# A minibinder for a bacterial DUF1801 domain

The binder covers a stretch of β-sheet and the loops around it on a bacterial DUF1801 domain-containing protein. This surface mixes aromatic rings with polar side chains and is bordered by a loop rich in charged residues. The 75-residue binder meets it mainly through helices 1 and 3. All structures and effects on binding described here come from computer modelling rather than measurement.

Target: MAEKTSSKPAKVAKEPDAKRGAAKPRQSTAKPSARKPAATKDAKPTLLSGGNPQIAKGDGDAPVQAYIAAMPGWKSDVGRRLDALIVRTVPGVRKAVKWNSPFYGVEGQGWFLAYHCFTKYIKVTFFRGASLSPLPPVESKDKNTRYFHIHEGEQLDEELVASWIRQASELPGWMS

Starting binder: MLSDKEQVKNIFEALLKDDIKYLKPENRAFFKKLYERFKSMEGDELKRLRDFFMAYIINSDDFEKHVESLKKEFQ

Backbone model:
């Protein structure tokens, strides 16, 4: 199966301007208010294929912050920026980690966004991405879903991404 | 809002249409049989299947491995 490229790279974001969050040192200063999650356990999360953090499934902000802190290198800063942008755009957003990925949703309405680390990019999933304008650039096997990819060195177009987040949060999401 | 059944159906049918030809013959046969079984799935079994497909959509780009995991769970 040639699905290795089925996610099709796409760019919406530019390079993270954070200086490297080395995977391990950074439980980042930006999350003390949410987290000192490393302090709850000495063991650092295992990184799975593509460098994706292995974080046990769980509801709420804490597991999401643990995931973000464990994201390798430049990706941790991008995760912090995405999380802040989502929270700012959708006050009261629900958070969880499922399948080693952060999920963001609206209570009673379902999940509208998730993201996952791959070797060279972060894949951001909009479960109703086909209903957003402009269309997120990467097609999915689910005709309702679209993605965008963030590569090292790409700037995040926060106005565009916030617009997508707002639109997606107003649509029925993936119920779980 | 999309039901679990409709969410899974959309993904399943896209894979059957575009990607099934790339699977090894054994896995292709299994995937087709699983689709027939899916038509009548409900309840917890359907929710487990949905979780595998959602995980694939989010986390994996290796369809052969996805079918192997389905075979392990639903064979």
């Amino acid at each position: 199966m040639a699905e290795k490229t089925s996610s099709k790279p796409a760019k919406v974001a530019k390079e993270p301007d954070a200086k490297r969050g080395a995977a391990k040192p950074r439980q980042s200063t930006a999350k003390p208010s949410a987290r000192k999650p490393a302090a709850t356990k000495d063991a650092k999360p295992t990184l799975l294929s593509g460098g994706n953090p292995q974080i046990a499934k769980g509801d709420g902000d804490a597991p999401v912050q643990a995931y973000i802190a464990a994201m390798p290198g430049w990706k941790s800063d991008v995760g912090r920026r995405l999380d802040a942008l989502i929270v700012r755009t959708v006050p009261g957003v629900r958070k969880a980690v499922k399948w080693n990925s952060p999920f963001y949703g609206v209570e009673g309405q379902g999940w509208f966004l998730a993201y996952h680390c791959f070797t060279k990019y972060i894949k951001v999933t909009f479960f109703r991405g086909a209903s957003l304008s402009p269309l997120p650039p990467v097609e999915s096997k689910d005709k309702n879903t679209r993605y965008f990819h963030i590569h090292e060195g790409e700037q995040l177009d926060e106005e565009l991404v916030a617009s997508w987040i707002r639109q997606a949060s107003e649509l029925p999401g993936w119920m779980s | 809002m999309l039901s679990d059944k409709e969410q899974v159906k959309n993904i399943f049918e896209a894979l059957l249409k575009d990607d099934i030809k790339y699977l090894k013959p054994e896995n292709r046969a299994f995937f087709k049989k699983l689709y027939e079984r899916f038509k009548s799935m409900e309840g917890d079994e359907l929710k487990r299947l949905r979780d595998f497909f959602m995980a694939y959509i989010i986390n994996s780009d290796d369809f052969e491995k996805h079918v192997e995991s389905l075979k392990k769970e639903f064979q």

## The aromatic face and its rim

The first mutant changes Asp61 to Glu, in the binder loop after helix 3, where Asp61 has no stable target contact. Predicted binding is essentially unchanged, and the starting design stays. The longer side chain reaches the target's Phe118, but the binder shifts and its Gln7 loses a hydrogen bond to the target's Trp174, perhaps offsetting any gain.

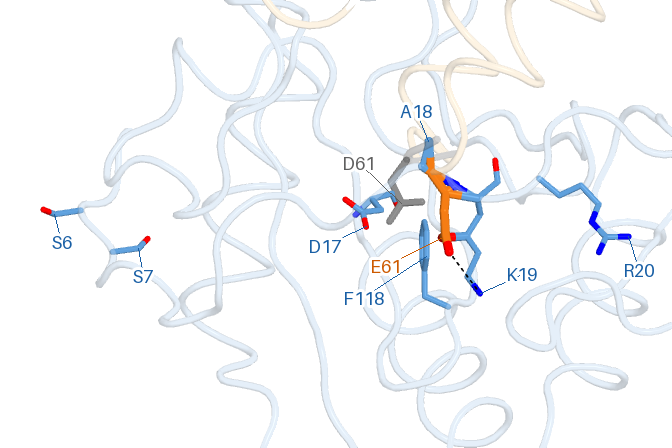
Asp61 to Glu near the target's Phe118, with the old side chain gray, the new one orange and target residues blue. Dashes in these pictures mark polar contacts in a single prediction; only those that persist from model to model count as bonds in the text.

The next combines Ile11 to Tyr, Leu15 to Met, Met54 to Phe and Asn59 to Ile. On the target, Ile11 touches Asp142 and Trp174, Leu15 touches Lys141, Met54 lies among Trp99, Phe103, Phe127 and Trp174, and Asn59 hydrogen-bonds to Ser101, His116 and the Trp99 backbone. The set is predicted to weaken binding and is dropped. Phe54 loses Trp99 and Phe103, Tyr11 loses Trp174, Met15 leaves Lys141, and Ile59 trades side-chain hydrogen bonds for packing. Flexible methionine may fit the rings better than phenylalanine, though no substitution is isolated.

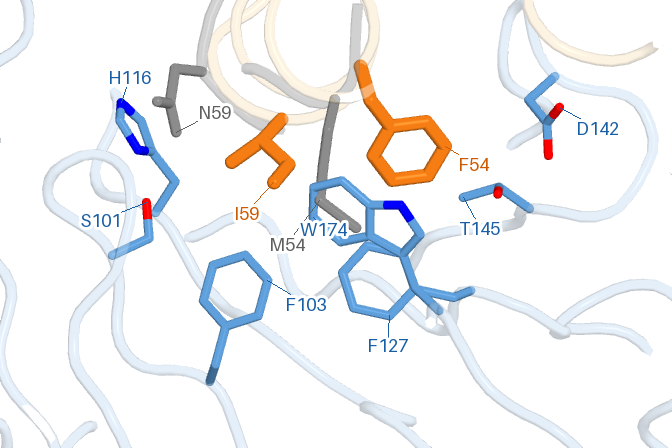
Asn59 to Ile and Met54 to Phe, with the target's Phe103, His116, Phe127 and Trp174.

## The Lys141 loop and the flanks of helix 3

Leu15 to Phe is paired with Phe63 to Asn. Leu15 rests against the target's Lys141, while Phe63, in helix 4, stays clear of the target. Modelled binding weakens, so neither is kept. Neither new residue holds a target contact. Losing the packing on lysine's hydrocarbon stem may matter, as may removing a ring that could support the binder's fold.

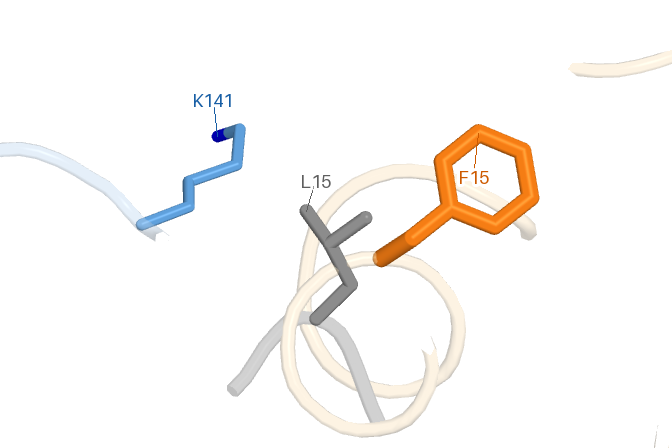
Leu15 to Phe beside the target's Lys141.

Another mutant carries Leu15 to Asp, Asp51 to Tyr, Ala55 to Ile and Ile57 to Val. Leu15 touches the target's Lys141, Asp51 and Ala55 its Trp99, and Ile57 its Asp142 and Tyr147, with backbone hydrogen bonds to Lys123 and Tyr147. Binding is predicted to weaken sharply, and the mutant is discarded. It has no reliable placement on the target, so crowding at Trp99 is only a guess at the cause.

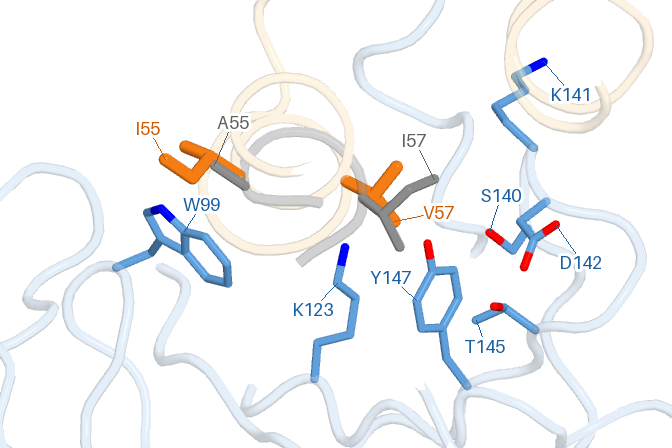
Ile57 to Val and Ala55 to Ile, superimposed on the earlier design's pose, with the target's Trp99, Asp142 and Tyr147.

Asp4 to Glu, Asp19 to Tyr, Tyr56 to Glu and Asp61 to Asn come together. Asp19 forms a salt bridge with the target's Lys141, Asp4 grazes its Met175, and the others make no lasting contact. The model predicts much weaker binding, and the set is rejected. Glu56 takes over the salt bridge, while Tyr19 packs on the target's Lys141 and Thr5. The binder moves, and Ile57 loses its backbone bond to the target's Lys123, suggesting that helix 3 sits less well.

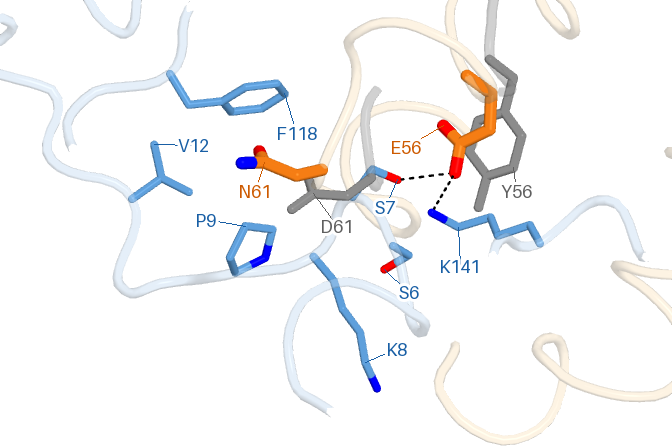
Asp61 to Asn and Tyr56 to Glu, with the target's Phe118, Lys141 and N-terminal residues.

Asp61 to Gln, alone, replaces the same unengaged loop residue. It leaves predicted binding about level and is not adopted. Gln61 only brushes the target's Phe118, so the charge at this rim position seems to matter little.

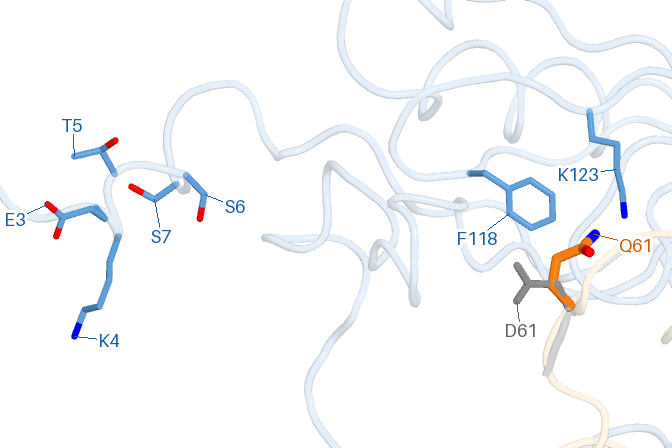
Asp61 to Gln near the target's Phe118 and Lys123.

Tyr22 to Phe accompanies Ile58 to Tyr. Tyr22 lies off the interface, whereas Ile58 packs on the target's Phe103 and Phe127 and bonds to Lys123 through its backbone. The pair is predicted to weaken binding and is set aside. Tyr58 touches Thr125 and Phe127 but loses Phe103 and the backbone bond, while the binder's Gln7 and Arg50 leave the target's Trp174. The ring may be too large here, although Phe22 could contribute.

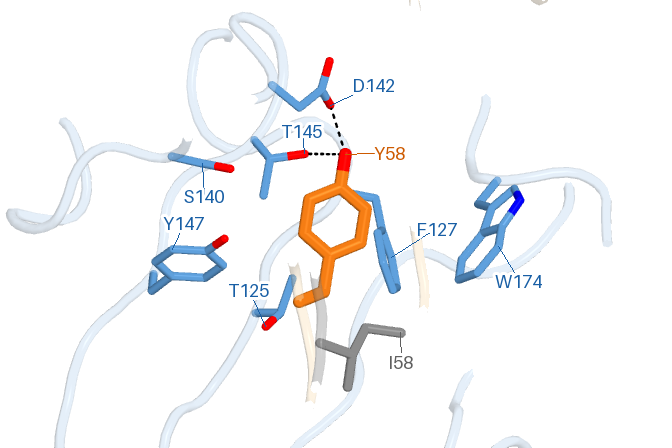
Ile58 to Tyr beside the target's Thr125 and Phe127.

Next come Asp51 to Leu and Tyr56 to Asn. Asp51 lies against the target's Trp99, and Tyr56 has no regular target partner. Predicted binding falls steeply, and both are dropped. The model cannot place this mutant with confidence, so contacts offer no explanation. Each position also changes in an earlier mutant with a large predicted loss, but never alone.

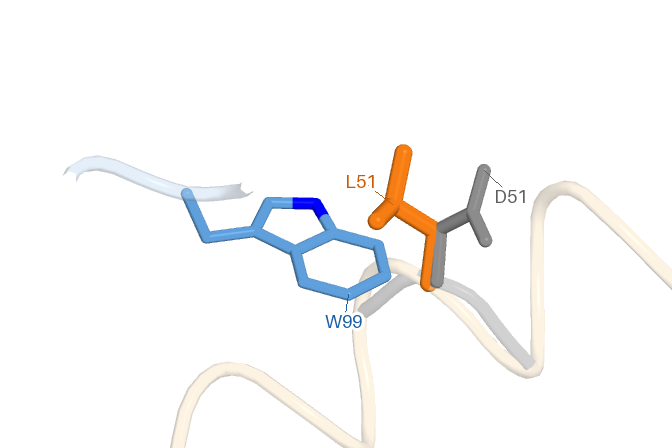
Asp51 to Leu beside the target's Trp99, overlaid on the earlier design's pose.

Leu15 to Phe now appears by itself, again replacing the leucine on the target's Lys141. It is predicted to weaken binding, and leucine stays. Phe15 finds no stable partner, and the binder shifts, making new contacts through helix 3 while its Met1 leaves the target's Pro172. Leucine's shape probably suits the lysine stem better than a flat ring does.

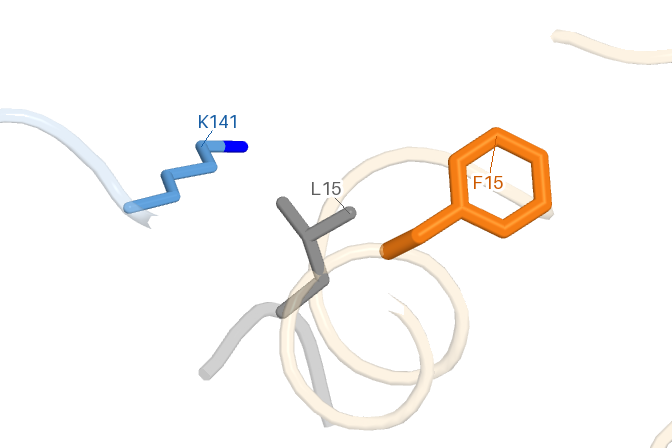
Leu15 to Phe alone, with the target's Lys141.

## The binder's N-terminal region

Leu2 to Glu is combined with Phe52 to Ile. Leu2 just reaches the target's Asn144, and Phe52 makes no persistent target contact. The pair is predicted to strengthen binding and becomes the best design so far. Glu2 hydrogen-bonds to Asn144, while Ile52 stays off the target. As the binder shifts, Ile57 gains the target's Lys141, Gln7 leaves Trp174 and Met54 leaves Phe103. An acid plausibly suits this polar loop, but Ile52 may also help from within the binder.

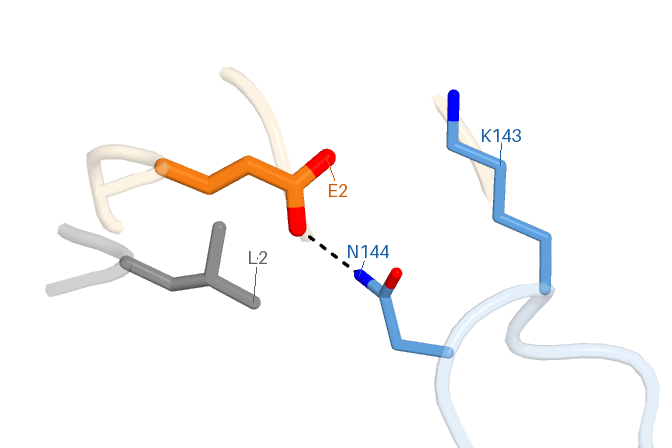
Leu2 to Glu with the target's Lys143 and Asn144.

Gln7 to Trp changes a helix 1 residue that now hydrogen-bonds to the target's Asp142. A large gain in binding is predicted, making this the best design so far. Trp7 keeps a hydrogen bond to Asp142 and adds packing on both Asp142 and the target's Trp174. The indole probably works because it combines a hydrogen-bond donor with a broad surface that glutamine lacks.

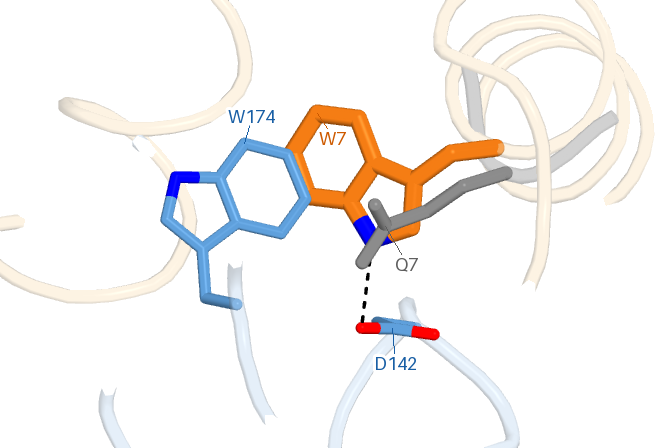
Gln7 to Trp with the target's Asp142 and Trp174.

## Helix 3 against the sheet

Asn59 to Ala removes the amide that hydrogen-bonds to the target's Ser101, His116 and Trp99 backbone. Computed binding hardly moves, and the substitution is not kept here. Ala59 retains only the packing on His116. The lost bonds may do little more than repay the cost of taking the amide out of water.

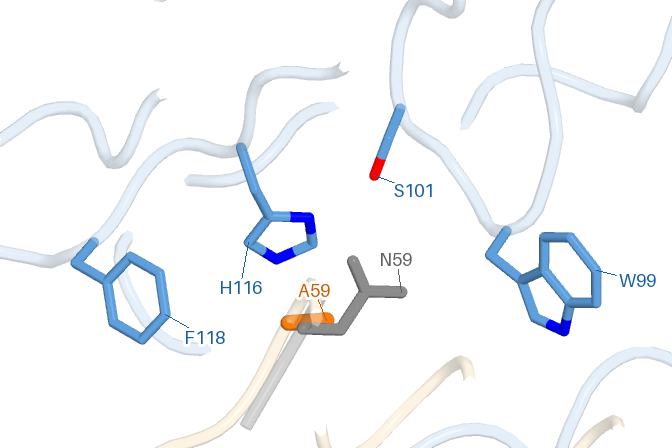
Asn59 to Ala with the target's Trp99, Ser101 and His116.

Ala55 to Gly removes a methyl group that skims the target's Trp99. The model predicts no real difference in binding, so the best design so far stands. Gly55 remains at the edge of the ring, suggesting that the methyl adds little.

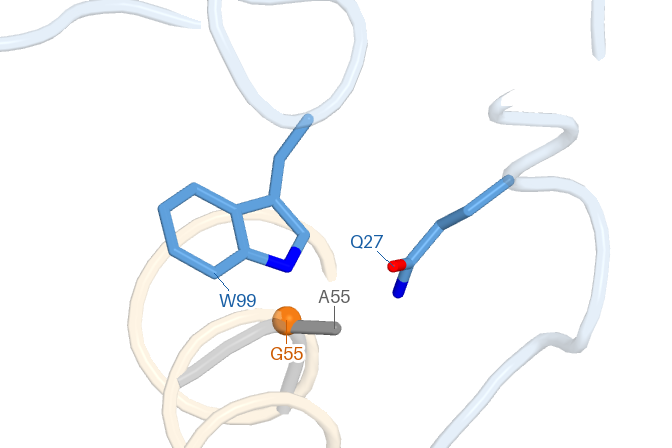
Ala55 to Gly near the target's Trp99.

Ala55 to Gly and Asn59 to Ala return with Asp4 to Ala and Ile58 to Val. Ala55 and Asn59 sit as before, Asp4 is clear of the target, and Ile58 packs on the target's Trp99, Phe103, Thr125 and Phe127. Together they are predicted to strengthen binding, and all are carried forward. Val58 keeps Phe103 and Phe127, and backbone hydrogen bonds form from Val58 to the target's Lys123 and from Ala59 to its His116. Arg50 also bonds to the target's Met175 backbone. Smaller side chains may let the helix settle closer. Since Gly55 and Ala59 are each neutral alone, the gain seems to need Val58, Ala4 or a combination.

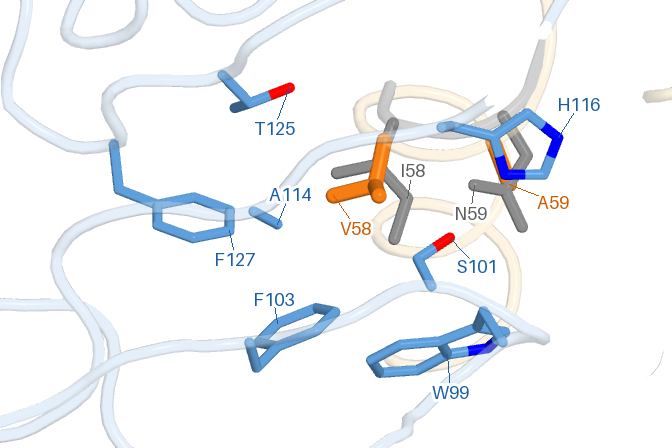
Ile58 to Val and Asn59 to Ala, with the target's Phe103, His116 and Phe127.

## The charged loop and the sheet

One mutant joins Glu2 to Gln, Ala14 to Gly, Ile57 to Leu and Asp61 to Gln. Glu2 hydrogen-bonds to the target's Asn144 and forms a salt bridge with Lys143, despite lying near Asp142. Ala14 grazes the target's Lys141, Ile57 packs on Lys141 and Asp142, and Asp61 touches Phe118. Weaker binding is predicted, and none is retained. Leu57 preserves the old contacts and Gln61 adds a hydrogen bond to the target's Tyr121, but Gln2 loses its polar bonds and the binder's Asp18 loses a salt bridge to Lys141. Lost charge pairing is a plausible cause, and glycine may also loosen helix 1.

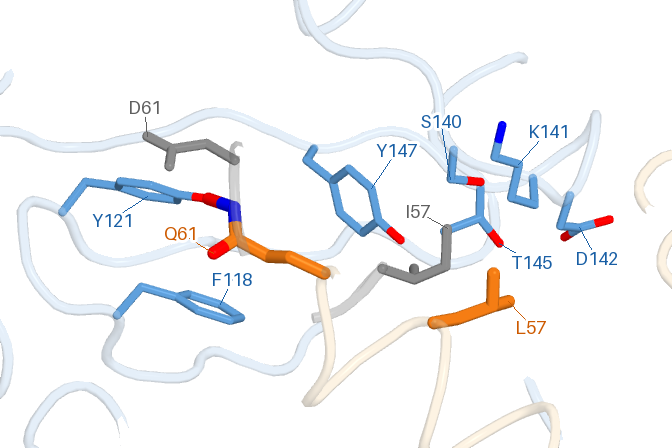
Ile57 to Leu and Asp61 to Gln, with the target's Phe118, Tyr121, Lys141 and Asp142.

Met1 to Trp, Asp19 to Glu, Val58 to Trp and Ala59 to His are made together. On the target, Met1 brushes Arg128 and Gly173, Asp19 pairs with Lys141, Val58 lies on Phe103 and Phe127, and Ala59 meets His116. This mutant is predicted to weaken binding greatly and is discarded. Glu19 keeps the salt bridge, His59 bonds to His116, and both tryptophans gain packing. However, Val58's backbone bond to the target's Lys123 disappears and Met54 leaves Phe127. The added bulk may pry helix 3 out of position.

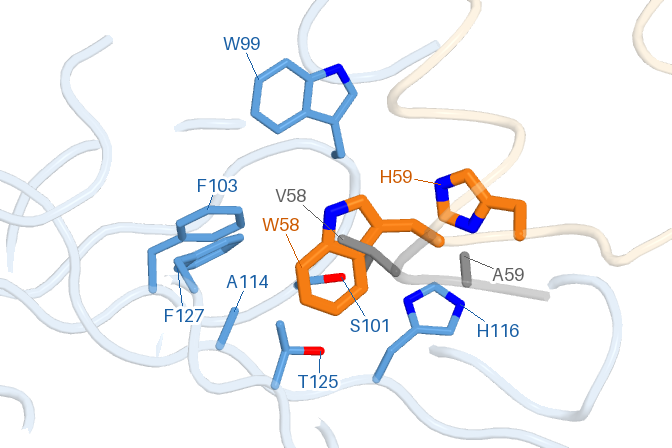
Val58 to Trp and Ala59 to His, with the target's Phe103, His116, Thr125 and Phe127.

Val58 to Glu puts an acid where valine touches the target's Phe103 and Phe127. Predicted binding stays much the same, and valine remains. Glu58 gives up Phe127 but keeps Phe103 and the backbone bond to Lys123, and it hydrogen-bonds to the target's Ser101 and Thr125. Those hydroxyls probably compensate for burying its charge.

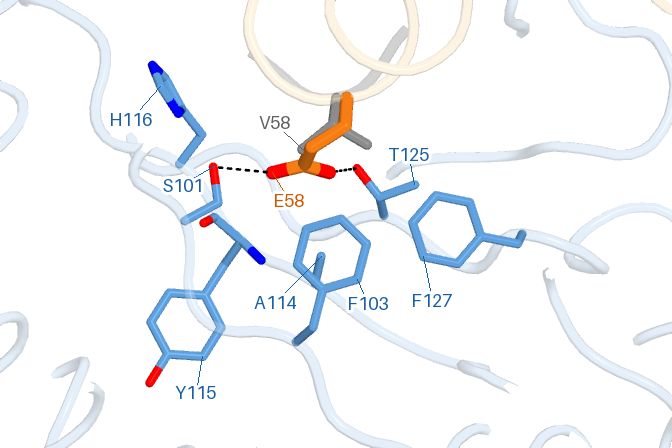
Val58 to Glu with the target's Ser101, Phe103 and Thr125.

Asn10 to Trp, Ile11 to Trp, Leu15 to Tyr and Met54 to Ser form another mutant. On the target, Asn10 skims Lys143, Ile11 touches Lys141 and Asp142, Leu15 touches Lys141, and Met54 packs on Trp99, Phe127 and Trp174. The predicted loss of binding is large, and the set is rejected. The new tryptophans pack on the charged loop, but Trp7 loses its packing on Asp142, Glu2 loses its bond to Asn144, and Tyr15 scarcely reaches Lys141. Ser54 hydrogen-bonds to Trp174 but loses Phe127. Crowding on helix 1 and an underfilled aromatic patch could both contribute.

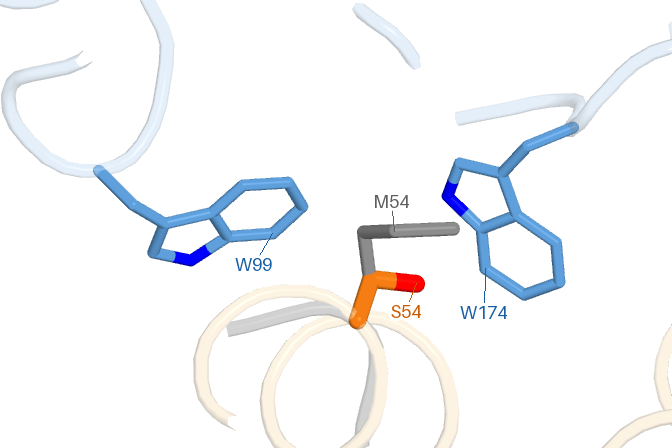
Met54 to Ser with the target's Trp99 and Trp174, the old binder overlaid on the new pose.

## What this target wants

The best design overall carries Leu2 to Glu, Asp4 to Ala, Gln7 to Trp, Phe52 to Ile, Ala55 to Gly, Ile58 to Val and Asn59 to Ala. It is predicted to bind far more strongly than the start, and its interface is modelled with confidence.

Final binder: MESAKEWVKNIFEALLKDDIKYLKPENRAFFKKLYERFKSMEGDELKRLRDIFMGYIVASDDFEKHVESLKKEFQ

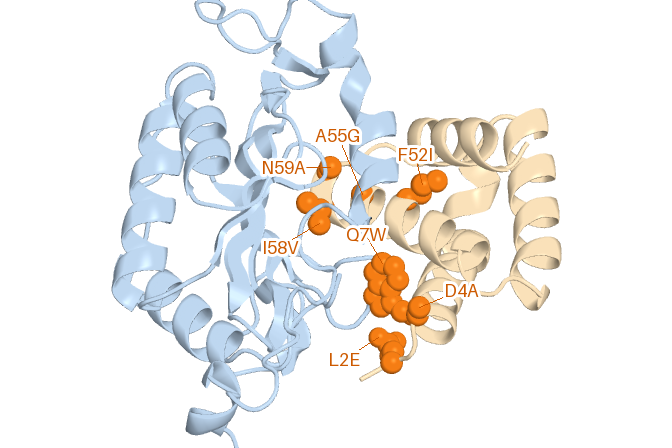
The final complex, with the target pale blue, the binder pale orange and side chains that differ from the start as orange spheres.

Along the target's charged loop, the predictions favor tryptophan at binder position 7, hydrogen-bonding to and packing on Asp142. This is the clearest single gain. They also favor leucine at 15 and, less directly, isoleucine at 11 and acids at 2, 18 and 19 facing the target's Lys143 and Lys141.

On the aromatic face, they favor keeping Met54 against the target's Trp99, Phe127 and Trp174, flanked by the binder's Arg50 and Asp51. Binder residues 57 to 60 supply backbone hydrogen bonds to the target's Lys123, Tyr147 and His116. Modest side chains suit this stretch, with valine or glutamate at 58 and alanine at 59, while position 61 tolerates several polar residues.

The predictions argue against phenylalanine at 15. With less certainty, because the substitutions come in groups, they also argue against large rings at 11 and 58 and against replacing Asp51, Met54 or Tyr56. Added bulk appears unhelpful when it displaces the contacts that already hold the helices in place.